Reshaping a nanobody against a bacterial helix-hairpin-helix protein

The starting design is a 124-residue nanobody that sits against the helices and loops of its target, a bacterial helix-hairpin-helix protein, using its three CDR loops and part of its framework. All structures here are computed, as is every verdict on whether a swap helps, harms or preserves binding; nothing is measured.

Target sequence: MTESNAAQTGEGFPKTGAPALRALLGAGYTELSQLTSVSEKELAKLHGMGPKALRILREALAERGLTFAEK

Starting design: QVQLVESGGGLVQAGGSLKVSCAASGRTPNIDIRAWFRQAPGKEREFVSGITWDGEEFYADSVKGRFTISRDNTKNTVSLQMDSLKPEDTAVYYCAAALDEDSPFTETKLRMYWGQGTQVTVSS

A model of the two together, with the target as the first chain:
Amino acid sequence: MTESNAAQTGEGFPKTGAPALRALLGAGYTELSQLTSVSEKELAKLHGMGPKALRILREALAERGLTFAEK
Amino acid sequence: QVQLVESGGGLVQAGGSLKVSCAASGRTPNIDIRAWFRQAPGKEREFVSGITWDGEEFYADSVKGRFTISRDNTKNTVSLQMDSLKPEDTAVYYCAAALDEDSPFTETKLRMYWGQGTQVTVSS
């Protein structure tokens, strides 16, 4: 199988701890790039999504030239 | 590398039950979460259920009370018992696992691995 399947799944999340990963998966997010379509404020509402996890996600997005959505 | 193989799909009448299973093989030293997603024709893939490495179960609202996820660590298998099935549950069910990347030269990240899916069809 070619690497196209891995590219289709995209890059996974940085290690945020189990509660935040549970929150992300439970909301249907499976790849880091999907977070550009949701605001940090909305993610913060998810149970298990604390300030440390949000900082880790924000930094991971920034490393790739990406950001959370504004609203 | 990790390989995930789903089994147990099939055709069932509304109100019936079915159990799907997902065996993981290969190098699986750091599986943080095992999960089930599903995709119906013409719809986006959606979350169904997951279980953390320490055994905490979580479910989409649409399946709470009807589906039960379980894990057998000796067989490295995760299962989803689906009761009170509805036609809306018809979909391809995908098993997923989140694991650490296996590279000494990159920062550790979780990588999602996916099975090929198993069809569940619930007739009215």
């Amino acid at each position: 199988m070619t690497e196209s399947n891995a590219a289709q799944t995209g890059e996974g999340f940085p290690k945020t701890g189990a509660p935040a990963l549970r929150a992300l998966l439970g909301a249907g997010y499976t790849e880091l790039s999907q977070l550009t379509s949701v605001s940090e404020k909305e993610l913060a509402k998810l149970h298990g999504m604390g300030p440390k996890a949000l900082r880790i996600l924000r930094e991971a997005l920034a490393e790739r030239g990406l950001t959370f959505a504004e609203k | 590398q990790v390989q995930l193989v789903e089994s147990g799909g099939g055709l069932v009448q509304a109100g019936g039950s079915l159990k799907v299973s997902c065996a993981a093989s290969g190098r699986t030293p750091n599986i943080d979460i095992r999960a089930w997603f599903r995709q119906a024709p013409g719809k986006e893939r959606e979350f169904v259920s997951g279980i953390t490495w320490d055994g905490e179960e979580f479910y989409a609202d649409s399946v709470k009370g009807r589906f039960t996820i379980s894990r057998d660590n000796t067989k490295n298998t995760v299962s989803l018992q689906m009761d009170s099935l509805k036609p809306e549950d018809t979909a391809v069910y995908y098993c997923a696992a989140a694991l650490d990347e296996d590279s000494p030269f990159t920062e550790t990240k979780l990588r999602m691995y996916w099975g090929q899916g198993t069809q569940v069809t619930v007739s009215s």

Numbering is sequential along each chain and follows no antibody scheme. The binder's Ile33, Phe47, Glu56, Phe58 and Met112 gather around a target helix bearing Leu21, Arg22, Leu25 and Gly26. CDR3 runs along the target loop from Glu11 to Lys15, and framework residues Phe37, Arg45 and Trp114 meet target Thr30. Each trial alters the parent sequence, meaning the best binder design so far.

Problem. Phe58 in CDR2 rests against target Arg22. In your view, is p.Phe58Leu a gain or a loss for binding?

Solution. A predicted loss. The variant cannot be placed reliably on the target, so its contacts are unknown. Perhaps branched leucine cannot replace the flat face that a ring offers arginine.

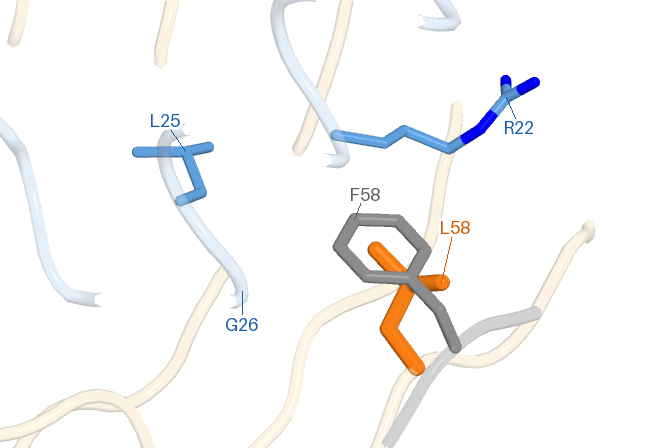
The p.Phe58Leu swap, with the old side chain gray, the new one orange, and target Arg22, Leu25 and Gly26 blue. Throughout, dashed lines are the polar contacts of just the one model drawn; some don't hold up in repeat predictions, and the text doesn't count them.

Problem. Ile33 in CDR1 touches target Leu21, Arg22 and Leu25, while Arg111 in CDR3 has no lasting partner. Would p.Ile33Leu with p.Arg111Glu be expected to raise or lower binding?

Solution. Lower it, most likely. No dependable arrangement of the complex emerges. Either the reshaped hydrophobic side chain or the reversed charge could be responsible.

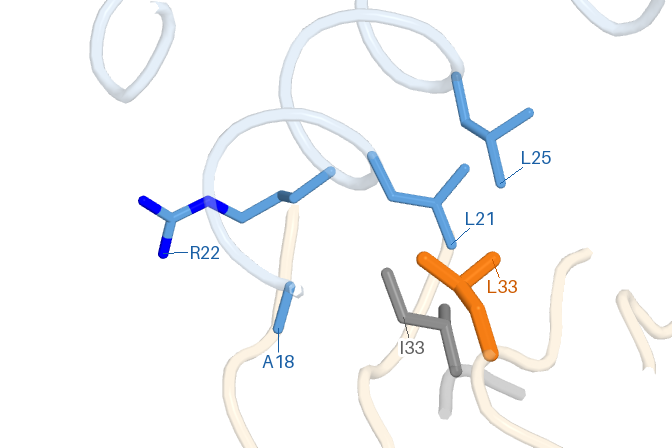
The p.Ile33Leu swap beside target Ala18, Leu21, Arg22 and Leu25.

Problem. Glu56 in CDR2 lies against target Arg22 and forms a salt bridge with it. Would you regret ordering p.Glu56Asp?

Solution. Not really; predicted binding is about the same, and the parent sequence stays. The shorter aspartate gives up the packing but keeps the salt bridge, suggesting that either acid serves here.

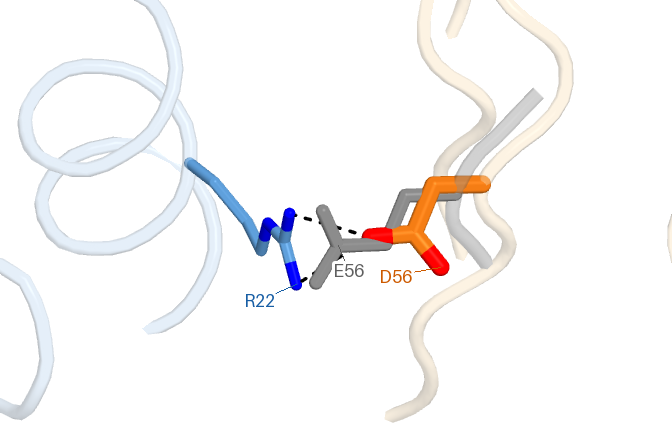
The p.Glu56Asp swap beside target Arg22.

Problem. Lys109 in CDR3 forms a salt bridge with target Glu11 and lies near the like charge of target Arg64. Is p.Lys109Ile a gain or a loss?

Solution. A predicted gain, and the swap enters the parent sequence. The binder shifts, and Ile109 lies along target Glu11, Gly12, Phe13 and Pro14. Binder Phe105 now meets target Glu63 and Arg64, and binder Thr106 hydrogen-bonds to that glutamate. Nonpolar contact and relief from repulsion probably outweigh the lost salt bridge.

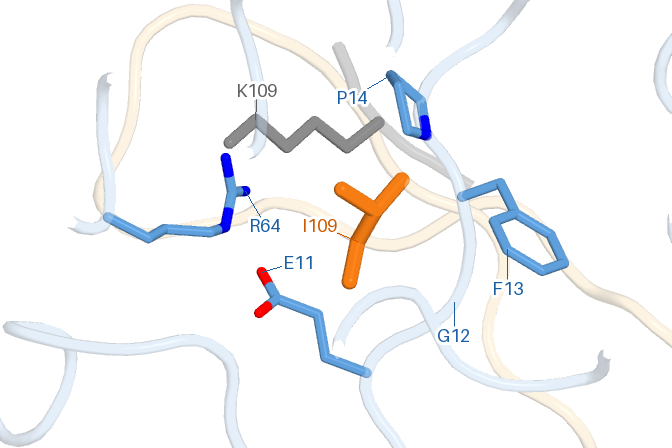
The p.Lys109Ile swap with target Glu11, Gly12, Phe13, Pro14 and Arg64.

Problem. Ile31 in CDR1 makes no consistent contact with the target. Should p.Ile31Asp raise or lower binding?

Solution. Neither; computed binding hardly moves, and the swap is not kept. Binder Asp100 picks up packing against target Lys15, but Asp31 finds no regular partner, which may explain the indifference.

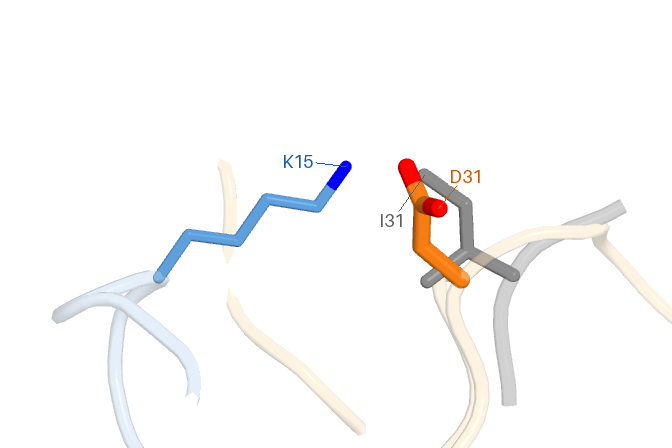
The p.Ile31Asp swap with target Lys15.

Problem. In the current parent sequence, binder Phe58 touches both Arg22 and Leu25 of the target. Is p.Phe58Tyr an order you would regret?

Solution. Probably; predicted binding gets worse. The complex has no trustworthy geometry to inspect. Tyrosine adds only a hydroxyl, so the site may lack room or a partner for that polar group.

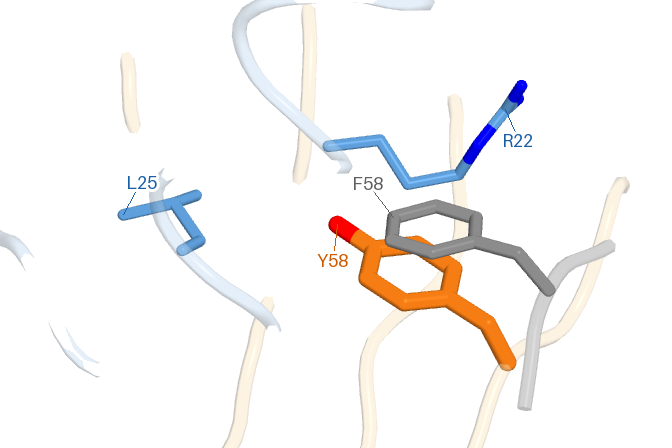
The p.Phe58Tyr swap beside target Arg22 and Leu25.

Problem. Binder Phe58 still leans on target Arg22 and Leu25. With Ile109 now in the binder, would you call p.Phe58Leu a gain or a loss?

Solution. Again a predicted loss, and again the binder's placement is uncertain. The altered CDR3 apparently does not make the ring dispensable.

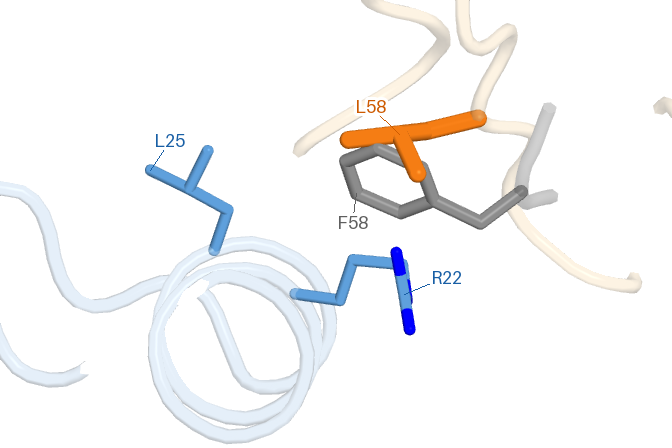
The p.Phe58Leu swap beside target Arg22 and Leu25.

Problem. In CDR3, Asp100 forms a salt bridge with target Lys15, while Leu110 touches target Leu21 and shares backbone hydrogen bonds with target Gly12 and Phe13. Would p.Asp100Glu with p.Leu110Tyr raise or lower binding?

Solution. Raise it, by prediction, and both swaps are carried forward. Glu100 keeps the salt bridge and also lies against target Lys15. Tyr110 retains the backbone bond to target Phe13, spreads over that residue and Pro14, Lys15, Gly17 and Leu21, and hydrogen-bonds to the Gly17 backbone.

The binder shifts as well. Among other changes, its Thr108 gains a backbone bond to target Lys15, and its Phe105 leaves target Glu63 and Arg64. The broad, hydroxyl-tipped ring and the longer acid both plausibly fit better, but neither can be credited alone.

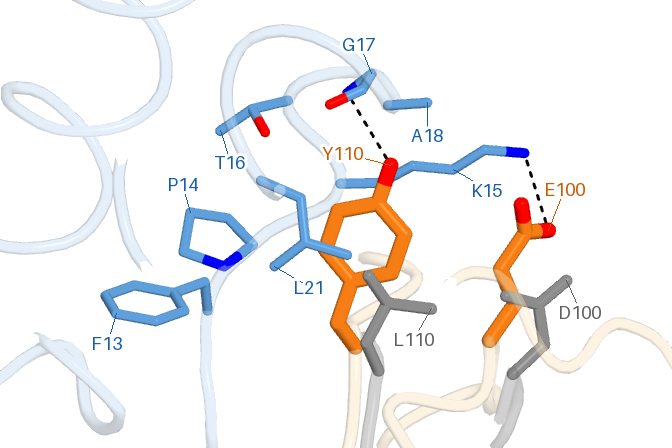
The p.Leu110Tyr and p.Asp100Glu swaps with target Phe13 through Ala18 and Leu21.

Problem. Thr108 in CDR3 touches target Lys15, and their backbones are hydrogen-bonded. Would ordering p.Thr108Glu be cause for regret?

Solution. No, modelled binding improves, and the swap is kept. Glu108 preserves those contacts and adds a salt bridge to the lysine, the likely source of the gain. Binder Phe105 and Thr106 also recover their contacts around target Glu63 and Arg64.

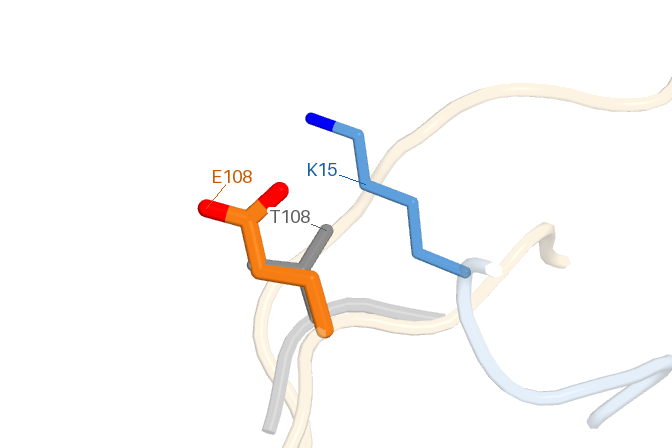
The p.Thr108Glu swap beside target Lys15.

Problem. Binder Ile109 touches target Glu11, Phe13 and Pro14. Met112, also in CDR3, reaches target Leu25 and shares a backbone hydrogen bond with target Gly10. Is p.Ile109Val with p.Met112Val a gain or a loss?

Solution. A computed loss. Val109 only grazes target Gly12 and Phe13, and Val112 meets target Thr30 instead of Leu25. Binder Arg111 gains a bond to the target Gly10 backbone, but binder Phe105 and Thr106 lose contacts. The valines may be too short, though their effects cannot be separated.

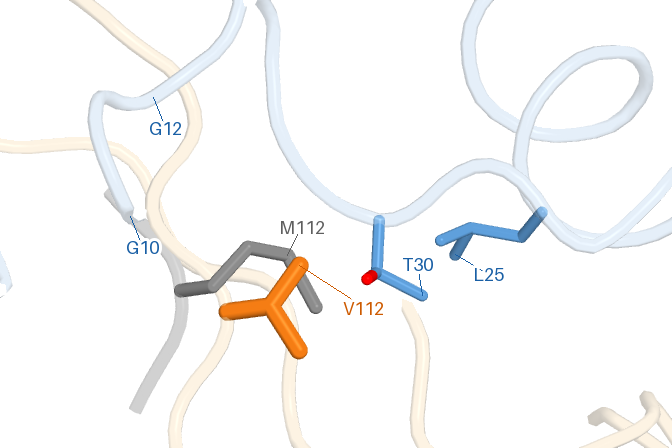
The p.Met112Val swap with target Gly10, Gly12, Leu25 and Thr30.

Problem. Binder Phe58 now sits against target Arg22 and Gly26. Relative to the parent sequence, should p.Phe58Lys raise or lower binding?

Solution. Lower it greatly, the prediction says. Lys58 touches only target Gly26. Binder Thr106 loses its hydrogen bond to target Glu63, and binder Tyr110 parts from target Pro14. Placing a positive charge near arginine probably compounds the loss of the ring.

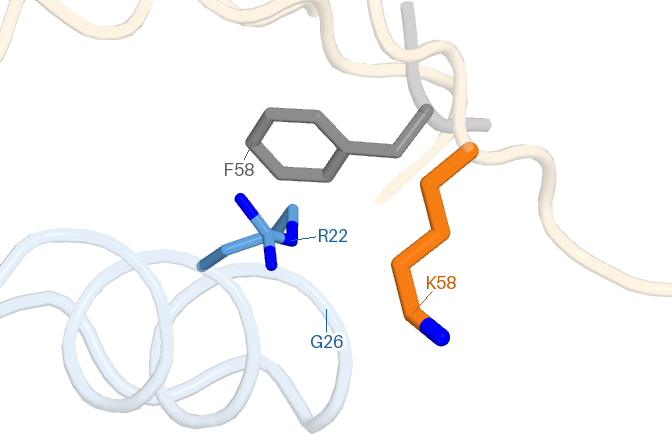
The p.Phe58Lys swap beside target Arg22 and Gly26.

Problem. Binder Ile33 nestles against target Leu21, Arg22 and Leu25, and Glu107 in CDR3 lies near the like charge of target Glu59. Would you regret ordering p.Ile33Trp with p.Glu107Lys?

Solution. Probably; predicted binding is far worse. Lys107 forms a salt bridge with target Glu59 and touches target Ala60 and Glu63, but Trp33 loses target Arg22. Despite some further new contacts in CDR3, binder Glu56, Phe58 and Glu100 lose packing against target Arg22, Gly26 and Lys15, respectively. Bulky tryptophan may disturb the fit, although neither swap is tested alone.

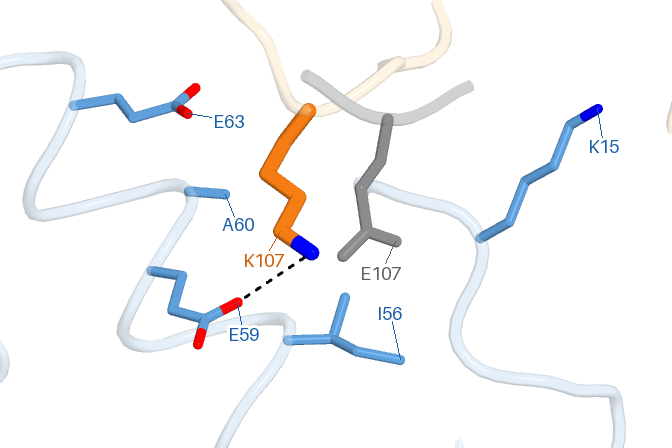
The p.Glu107Lys swap with target Lys15, Ile56, Glu59, Ala60 and Glu63.

Problem. Consider binder Phe58 again, against target Arg22 and Gly26. Is p.Phe58Asn a gain or a loss, as you see it?

Solution. A loss, as modelled. Asn58 keeps contact with target Arg22 but not Gly26. A small polar amide presumably covers this helix less well than a phenyl ring.

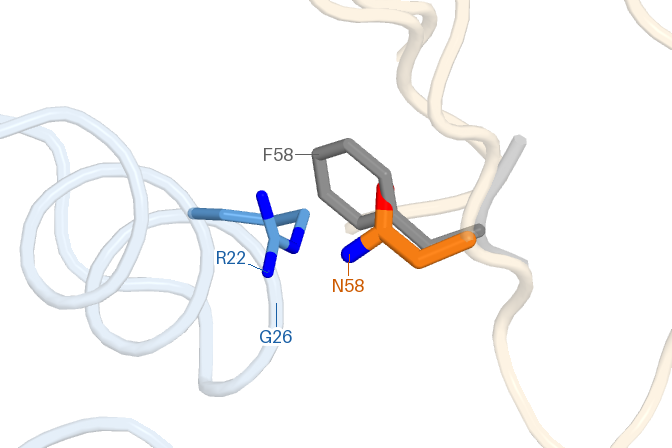
The p.Phe58Asn swap beside target Arg22 and Gly26.

Problem. Binder Met112 meets target Leu25 and bonds through its backbone to target Gly10. Would you expect p.Met112Gln to raise or lower binding?

Solution. Lower it, and by a large predicted margin. No convincing bound arrangement is found. Glutamine is about as long as methionine, so the likely trouble is its polarity beside a leucine.

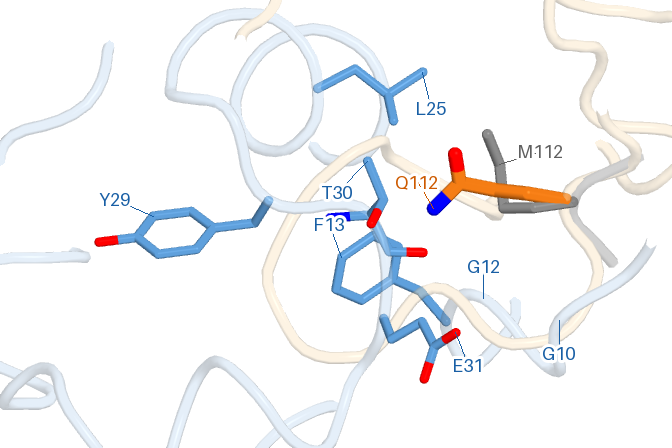
The p.Met112Gln variant laid onto the earlier design's pose, with target Gly10, Gly12, Phe13, Leu25, Tyr29, Thr30 and Glu31.

Problem. Binder Ile109 lies along target Glu11, Phe13 and Pro14. Would you be sorry to have ordered p.Ile109Gln?

Solution. Probably; computed binding weakens. Gln109 merely brushes target Phe13, Pro14 and Lys15, and binder Phe105 and Thr106 lose contacts around target Glu63 and Arg64. A snug hydrophobic residue here seems to steady the neighbouring stretch of CDR3.

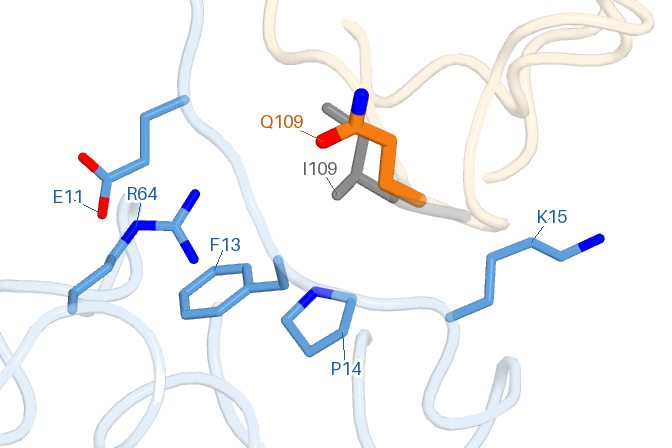
The p.Ile109Gln swap with target Glu11, Phe13, Pro14, Lys15 and Arg64.

Problem. Binder Glu107 remains close to the negative charge of target Glu59. Is p.Glu107Arg a gain or a loss?

Solution. A predicted gain, and the swap is kept. Arg107 rests against target Ile56, and binder Arg111 now touches target Thr9. No salt bridge to target Glu59 appears, so the benefit probably comes from removing repulsion and adding packing.

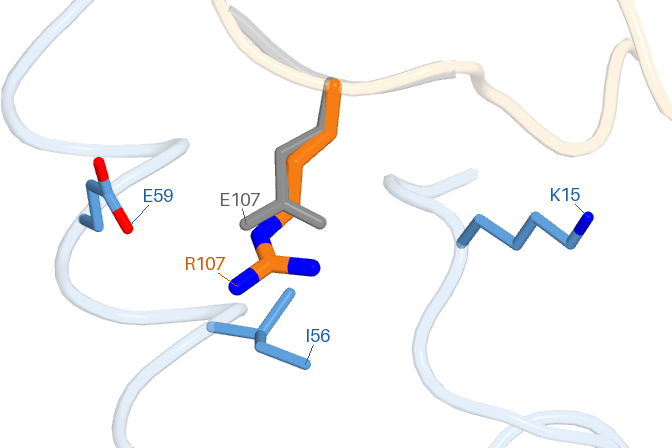
The p.Glu107Arg swap with target Lys15, Ile56 and Glu59.

The best design overall carries p.Asp100Glu, p.Glu107Arg, p.Thr108Glu, p.Lys109Ile and p.Leu110Tyr, all in CDR3. It is predicted to bind far better than the starting design, and its interface is modelled with confidence.

Final design: QVQLVESGGGLVQAGGSLKVSCAASGRTPNIDIRAWFRQAPGKEREFVSGITWDGEEFYADSVKGRFTISRDNTKNTVSLQMDSLKPEDTAVYYCAAALEEDSPFTREIYRMYWGQGTQVTVSS

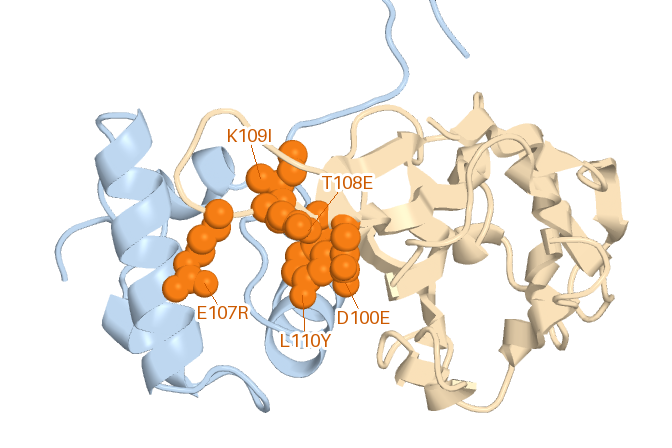
The whole final complex, with the target pale blue, the binder pale orange and the side chains that differ from the start as orange spheres.

What, then, does this target want? The predictions favor a CDR3 that follows the target loop through backbone hydrogen bonds, with hydrophobic Ile109 against it and acidic Glu108 beside target Lys15. They favor binder Glu100 and Tyr110 as a pair, the first meeting that same lysine and the second covering the loop. Toward the target's later helical residues, they prefer arginine to glutamate at binder position 107, alongside the contacts made by binder Phe105 and Thr106.

Against the target helix bearing Arg22 and Leu25, the predictions favor keeping the binder's nonpolar Phe58 and Met112 and, less certainly, Ile33, with either acid at position 56. They argue against glutamine at binder positions 109 and 112, against placing like charges close together, and against every tested replacement for binder Phe58, lysine above all.